The surface covered by the binder on type II secretion system protein I from Serratia marcescens consisted of a β-strand with backbone groups free to pair, a neighbouring loop and part of a helix. The binder was a nanobody of 122 residues. All structures and binding outcomes described here were computed by a predictive model, and none was measured experimentally.

Target sequence: MRSLSAIEAKTVALWVADNQLTLLQLDPRPPTLAWHSGTTVMAGETWHWRYRGRETSDAGMRAIAIEVRRDPQDRNALVEMLTYRALP

Starting nanobody: QVQLQESGGGLVQAGGSLRLSCAASGTTVSINSMGWYRQAPGKERELVAGILPRGITYYADSVKGRFTISRDNAKNTVYLQMNSLKPEDTAVYYCAVMPKGVLYLGGLADYWGQGTQVTVSS

Residues are numbered sequentially along each chain, without an antibody numbering scheme. In the starting model, the nanobody's CDR3 lay alongside the target strand, with G101, L103 and L105 forming backbone hydrogen bonds to target Y84, L82 and E80, respectively. Binder Y104 rested on target M81, and binder L108 on the target's helical K10 and L14. From CDR2, L52, I56 and Y58 together covered target D58, M61, L82 and Y84. Each round made one substitution in the working design, meaning the best sequence up to that point.

The first round made L105K in CDR3, and predicted affinity fell sharply. The leucine had lain against target E80 and L82, whereas the lysine variant could not be placed on the target with confidence. A lysine might seem a natural partner for the glutamate, but a long, charged chain was probably a poor replacement for a compact nonpolar one beside L82.

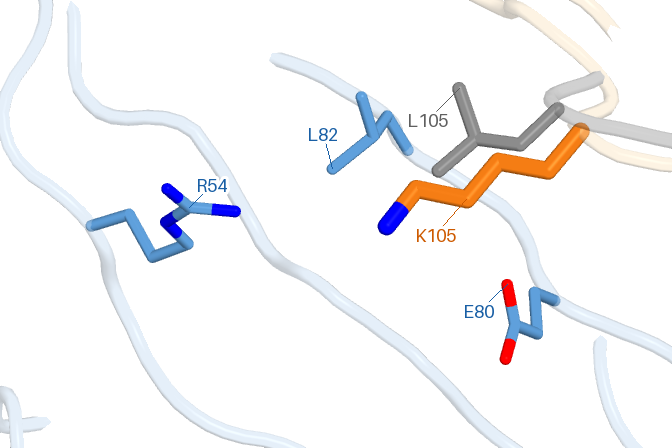
L105K is shown with target R54, E80 and L82; in the close-ups, the old side chain is gray, the new one orange and the target's residues blue. These views use one predicted model apiece and draw its polar contacts as dashes; the discussion ignores those that don't recur across predictions.

With L105F, predicted affinity again fell far below that of the working design. Phenylalanine preserved the hydrophobic character of the residue facing target E80 and L82, yet no reliable binding mode emerged. Hydrophobicity alone was apparently insufficient, and the broad, rigid ring may have fitted less well than the branched leucine.

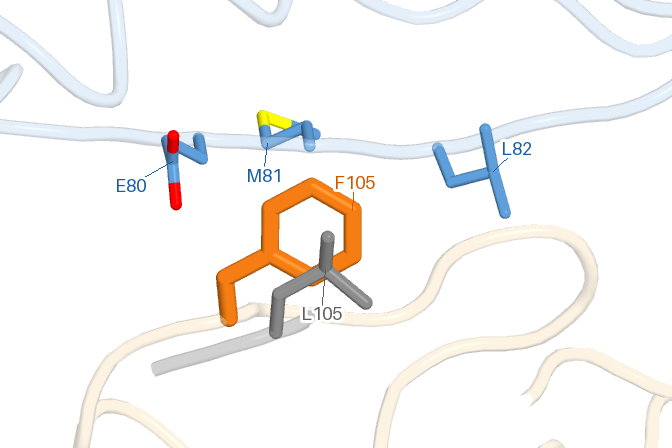
L105F is shown beside target E80, M81 and L82.

L105Y also brought a steep fall in predicted affinity. Tyrosine offered a hydroxyl that could in principle bond to target E80, but the model gave no dependable arrangement to replace the leucine's contacts. The similar outcomes of the two aromatic residues suggested a limit on size or shape.

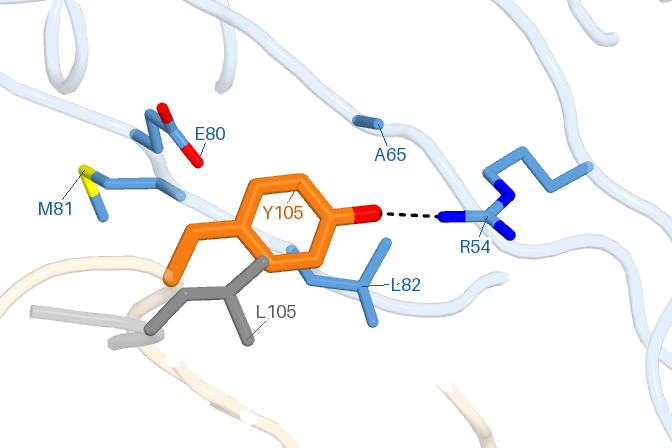
L105Y appears with target R54, A65, E80, M81 and L82.

The next round made L103M, and predicted affinity fell a long way. Binder L103 had occupied the middle of the paired segment, bonding to the backbone of target L82 and leaning on Y84. The variant's position on the target was uncertain. Methionine is similar to leucine in volume but unbranched and more flexible, so it may have supported the tyrosine ring less firmly.

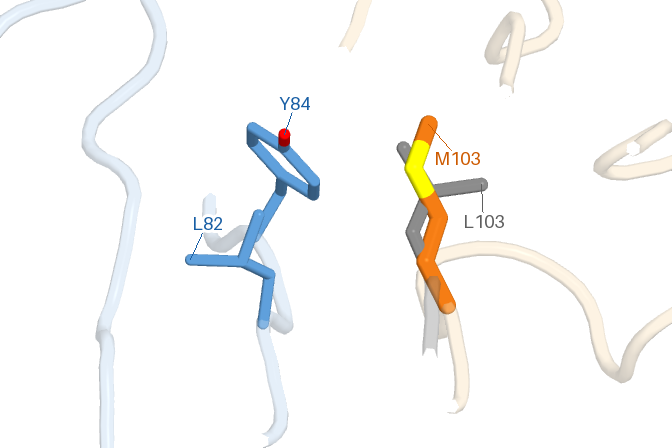
L103M is shown against target L82 and Y84.

Predicted affinity fell with L105N, though less than with the earlier substitutions at that position. Once more, no trustworthy model showed whether the contacts with target E80 and L82 survived. Asparagine roughly resembles leucine in outline but is polar, which could explain why it did less harm without being an adequate replacement.

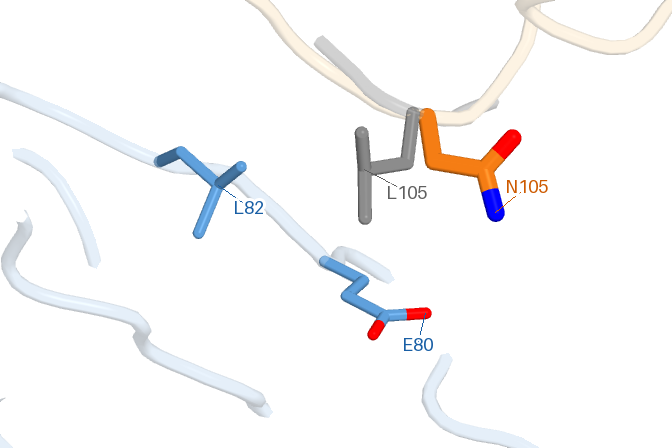
L105N, superimposed on the earlier design's pose, is shown with target E80 and L82.

The substitution L103E caused a large fall in predicted affinity. It put a carboxylate where leucine had met the ring of target Y84, and the complex was no longer well defined. Shielding a charge from water is costly, and this result, like that for methionine, was consistent with a need for well-shaped nonpolar packing.

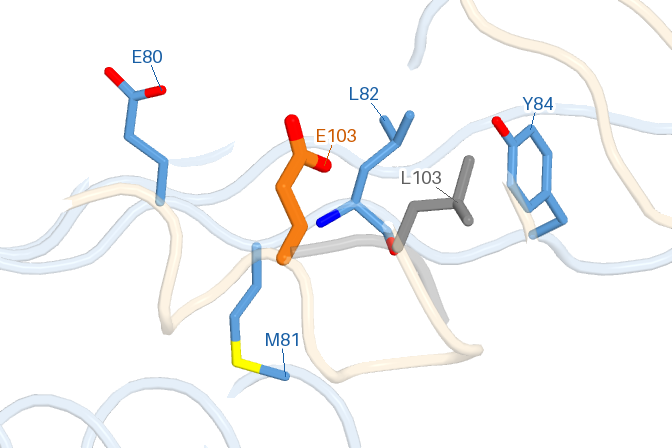
L103E is drawn with target E80, M81, L82 and Y84.

In CDR2, R54N left predicted affinity essentially unchanged. The binder's arginine had only grazed target M61 and A86, and the asparagine still brushed M61. There seemed to be little to lose at this peripheral position in the starting design. With nothing gained, the working design kept its arginine.

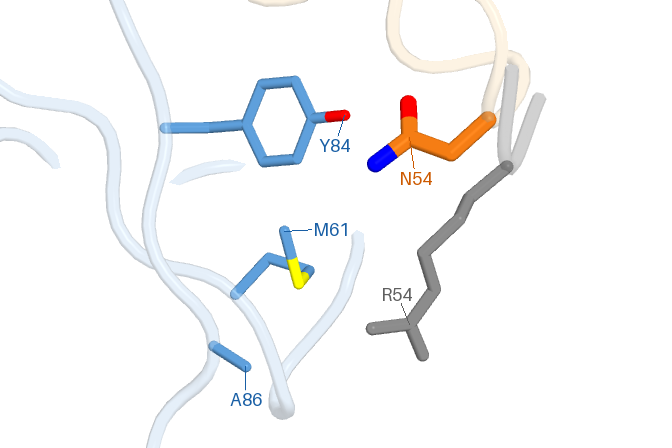
The binder's R54N is shown near target M61, Y84 and A86.

Back in CDR3, V102A made predicted affinity fall sharply. The valine had made only glancing contact with target M81, L82 and T83, yet the alanine variant had no convincing docked position. Those contacts did not explain so large an effect. One possibility is that valine, whose β-branched side chain favors an extended backbone, held the loop in shape for strand pairing.

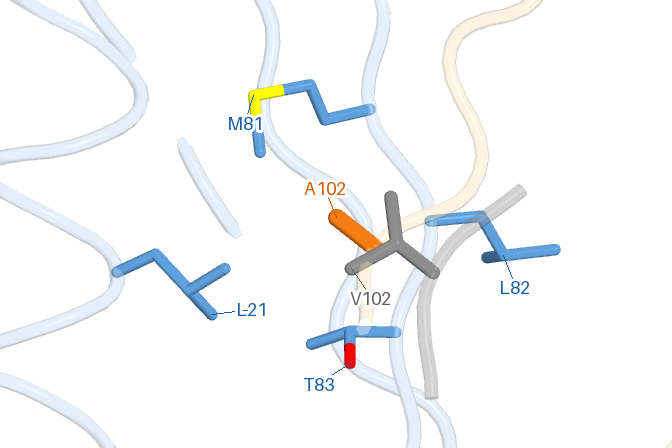
V102A is shown with target L21, M81, L82 and T83.

A fall in predicted affinity followed Y104T. The tyrosine had rested against target M81, and with threonine the binding geometry became unclear. Threonine suits a β-strand, but it was probably too short to reproduce the broad contact that an aromatic ring makes with methionine.

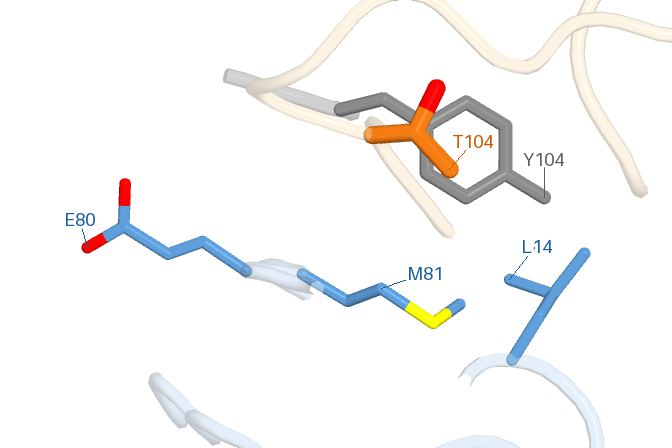
Y104T appears beside target L14, E80 and M81.

When the substitution was Y104E, predicted affinity fell steeply. The ring that had covered target M81 was again removed, and the variant could not be positioned reliably. Glutamate also brought a negative charge toward a nonpolar side chain and the vicinity of target E80, a plausible reason for a heavier penalty than threonine incurred.

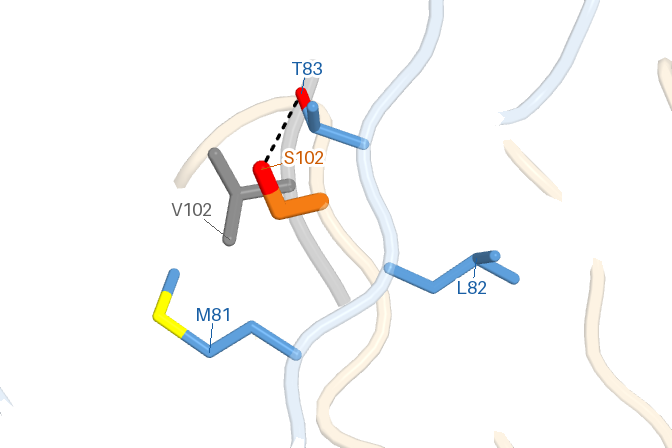
V102S is shown beside target M81, L82 and T83.

The round that made V102S likewise saw predicted affinity fall heavily.

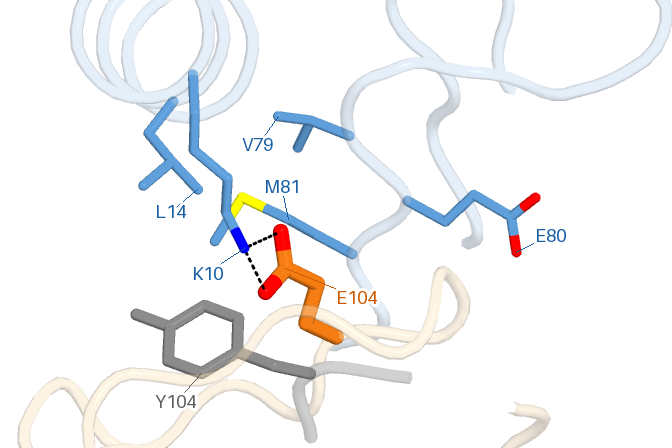
Y104E is drawn with target K10, L14, V79, E80 and M81.

With G106R, predicted affinity rose. The glycine, just beyond the paired segment of CDR3, had scarcely reached target E80. Arginine lay against target N76, donated a hydrogen bond to the backbone of A77 and formed a salt bridge with E80. Its length and charged tip appeared well matched to this polar border of the site. Elsewhere, the binder's framework residue E44 gained a salt bridge to target K10. The variant became the working design.

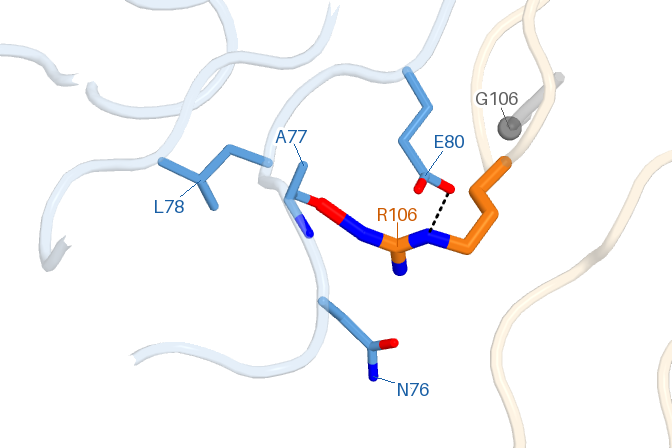
G106R is shown with target N76, A77, L78 and E80.

G101W was then made in the design carrying R106, and predicted affinity rose again. Tryptophan retained the hydrogen bonds that the glycine backbone had made to target T83 and Y84, while its indole settled against target M61 and Y84. The gain probably came from covering nonpolar surface without disturbing the strand pairing. The working design now carried both W101 and R106.

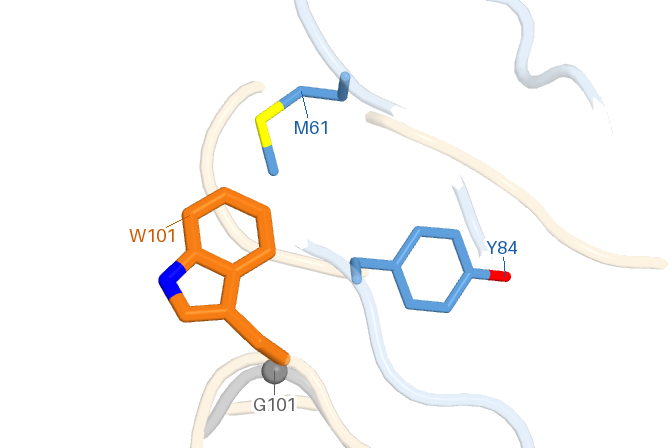
G101W is shown against target M61 and Y84.

On this background, predicted affinity fell with L103F. Like the leucine, phenylalanine bonded to the backbone of target L82 and pressed against L82 and Y84. However, binder I56 in CDR2 lost its contact with target Y84. The larger ring may have upset the way the two binder loops shared that tyrosine.

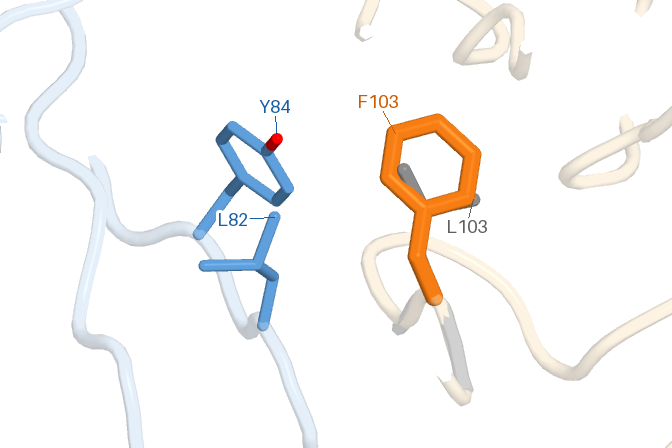
L103F appears with target L82 and Y84.

V102F produced a large fall in predicted affinity. Where valine had only skimmed the strand, phenylalanine made close contact with target M81 and T83, so the added contact did not account for the outcome. Taken with alanine and serine, it suggested that valine's compact, β-branched shape mattered more than the surface it touched.

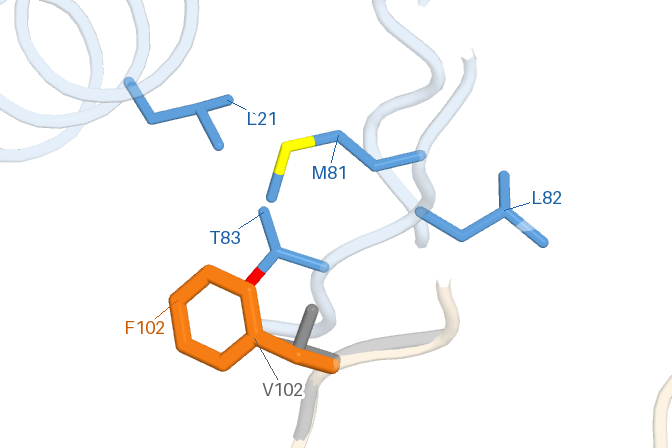
V102F is drawn with target L21, M81, L82 and T83.

Predicted affinity fell sharply after R106I. Isoleucine still lay against target E80, but the salt bridge, the hydrogen bond to target A77 and the contact with N76 were all gone. This supported the inference that arginine's benefit came from its reach and polar interactions, which nonpolar bulk could not supply.

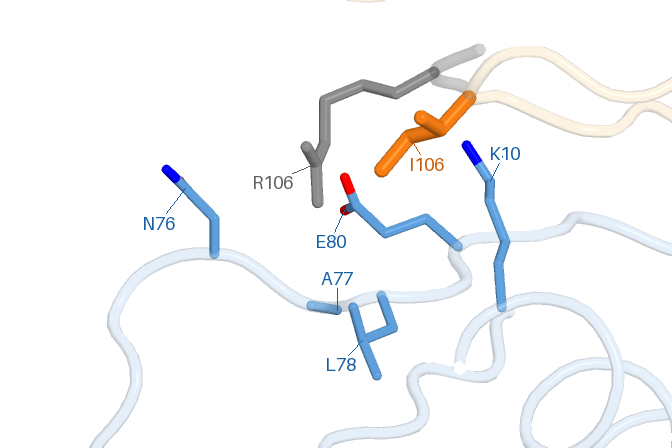
R106I is shown with target K10, N76, A77, L78 and E80.

L105F was tried again, now alongside W101 and R106, and predicted affinity fell far below that of the working design. This time the complex could be interpreted: phenylalanine kept the backbone bond to target E80 and the contacts with E80 and L82, but binder E44 lost its salt bridge to target K10. The ring may have shifted the nanobody on the target. That bridge was unlikely to be the whole explanation, since the same substitution had also harmed the starting design, which lacked it.

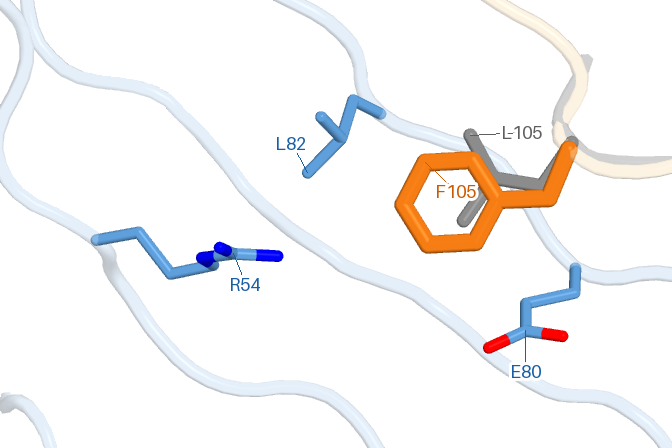
L105F is shown beside target R54, E80 and L82.

The best design overall carried G101W and G106R. Its predicted affinity was far above that of the starting nanobody, although the modelled interface was only moderately certain. In this model, binder R54 also formed a salt bridge with target D58 and rested on M61.

Final nanobody: QVQLQESGGGLVQAGGSLRLSCAASGTTVSINSMGWYRQAPGKERELVAGILPRGITYYADSVKGRFTISRDNAKNTVYLQMNSLKPEDTAVYYCAVMPKWVLYLRGLADYWGQGTQVTVSS

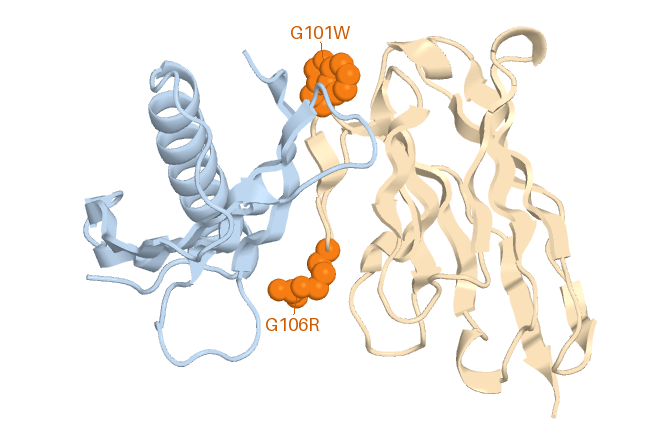
The whole final complex is shown with the target in pale blue, the binder in pale orange and the side chains introduced by G101W and G106R as orange spheres.

The predictions favored a binder that paired its CDR3 backbone, through positions 101, 103 and 105, with the target strand from E80 to Y84. Within that binder segment they preferred a compact, β-branched valine at 102, leucines at 103 and 105, and an aromatic tyrosine at 104 against target M81. The gains lay at its two ends: a large aromatic side chain at 101 to cover target M61 and Y84, and a long, positively charged one at 106 to reach target N76, A77 and E80. Hydrophobic CDR2 residues and flanking salt bridges completed the modelled interface. The predictions disfavored charged or small polar residues from 102 to 105, aromatic rings in place of the valine or either leucine, and a nonpolar replacement for R106. Even substitutions as conservative as L103M and V102A were predicted to be costly in the middle of the paired strand.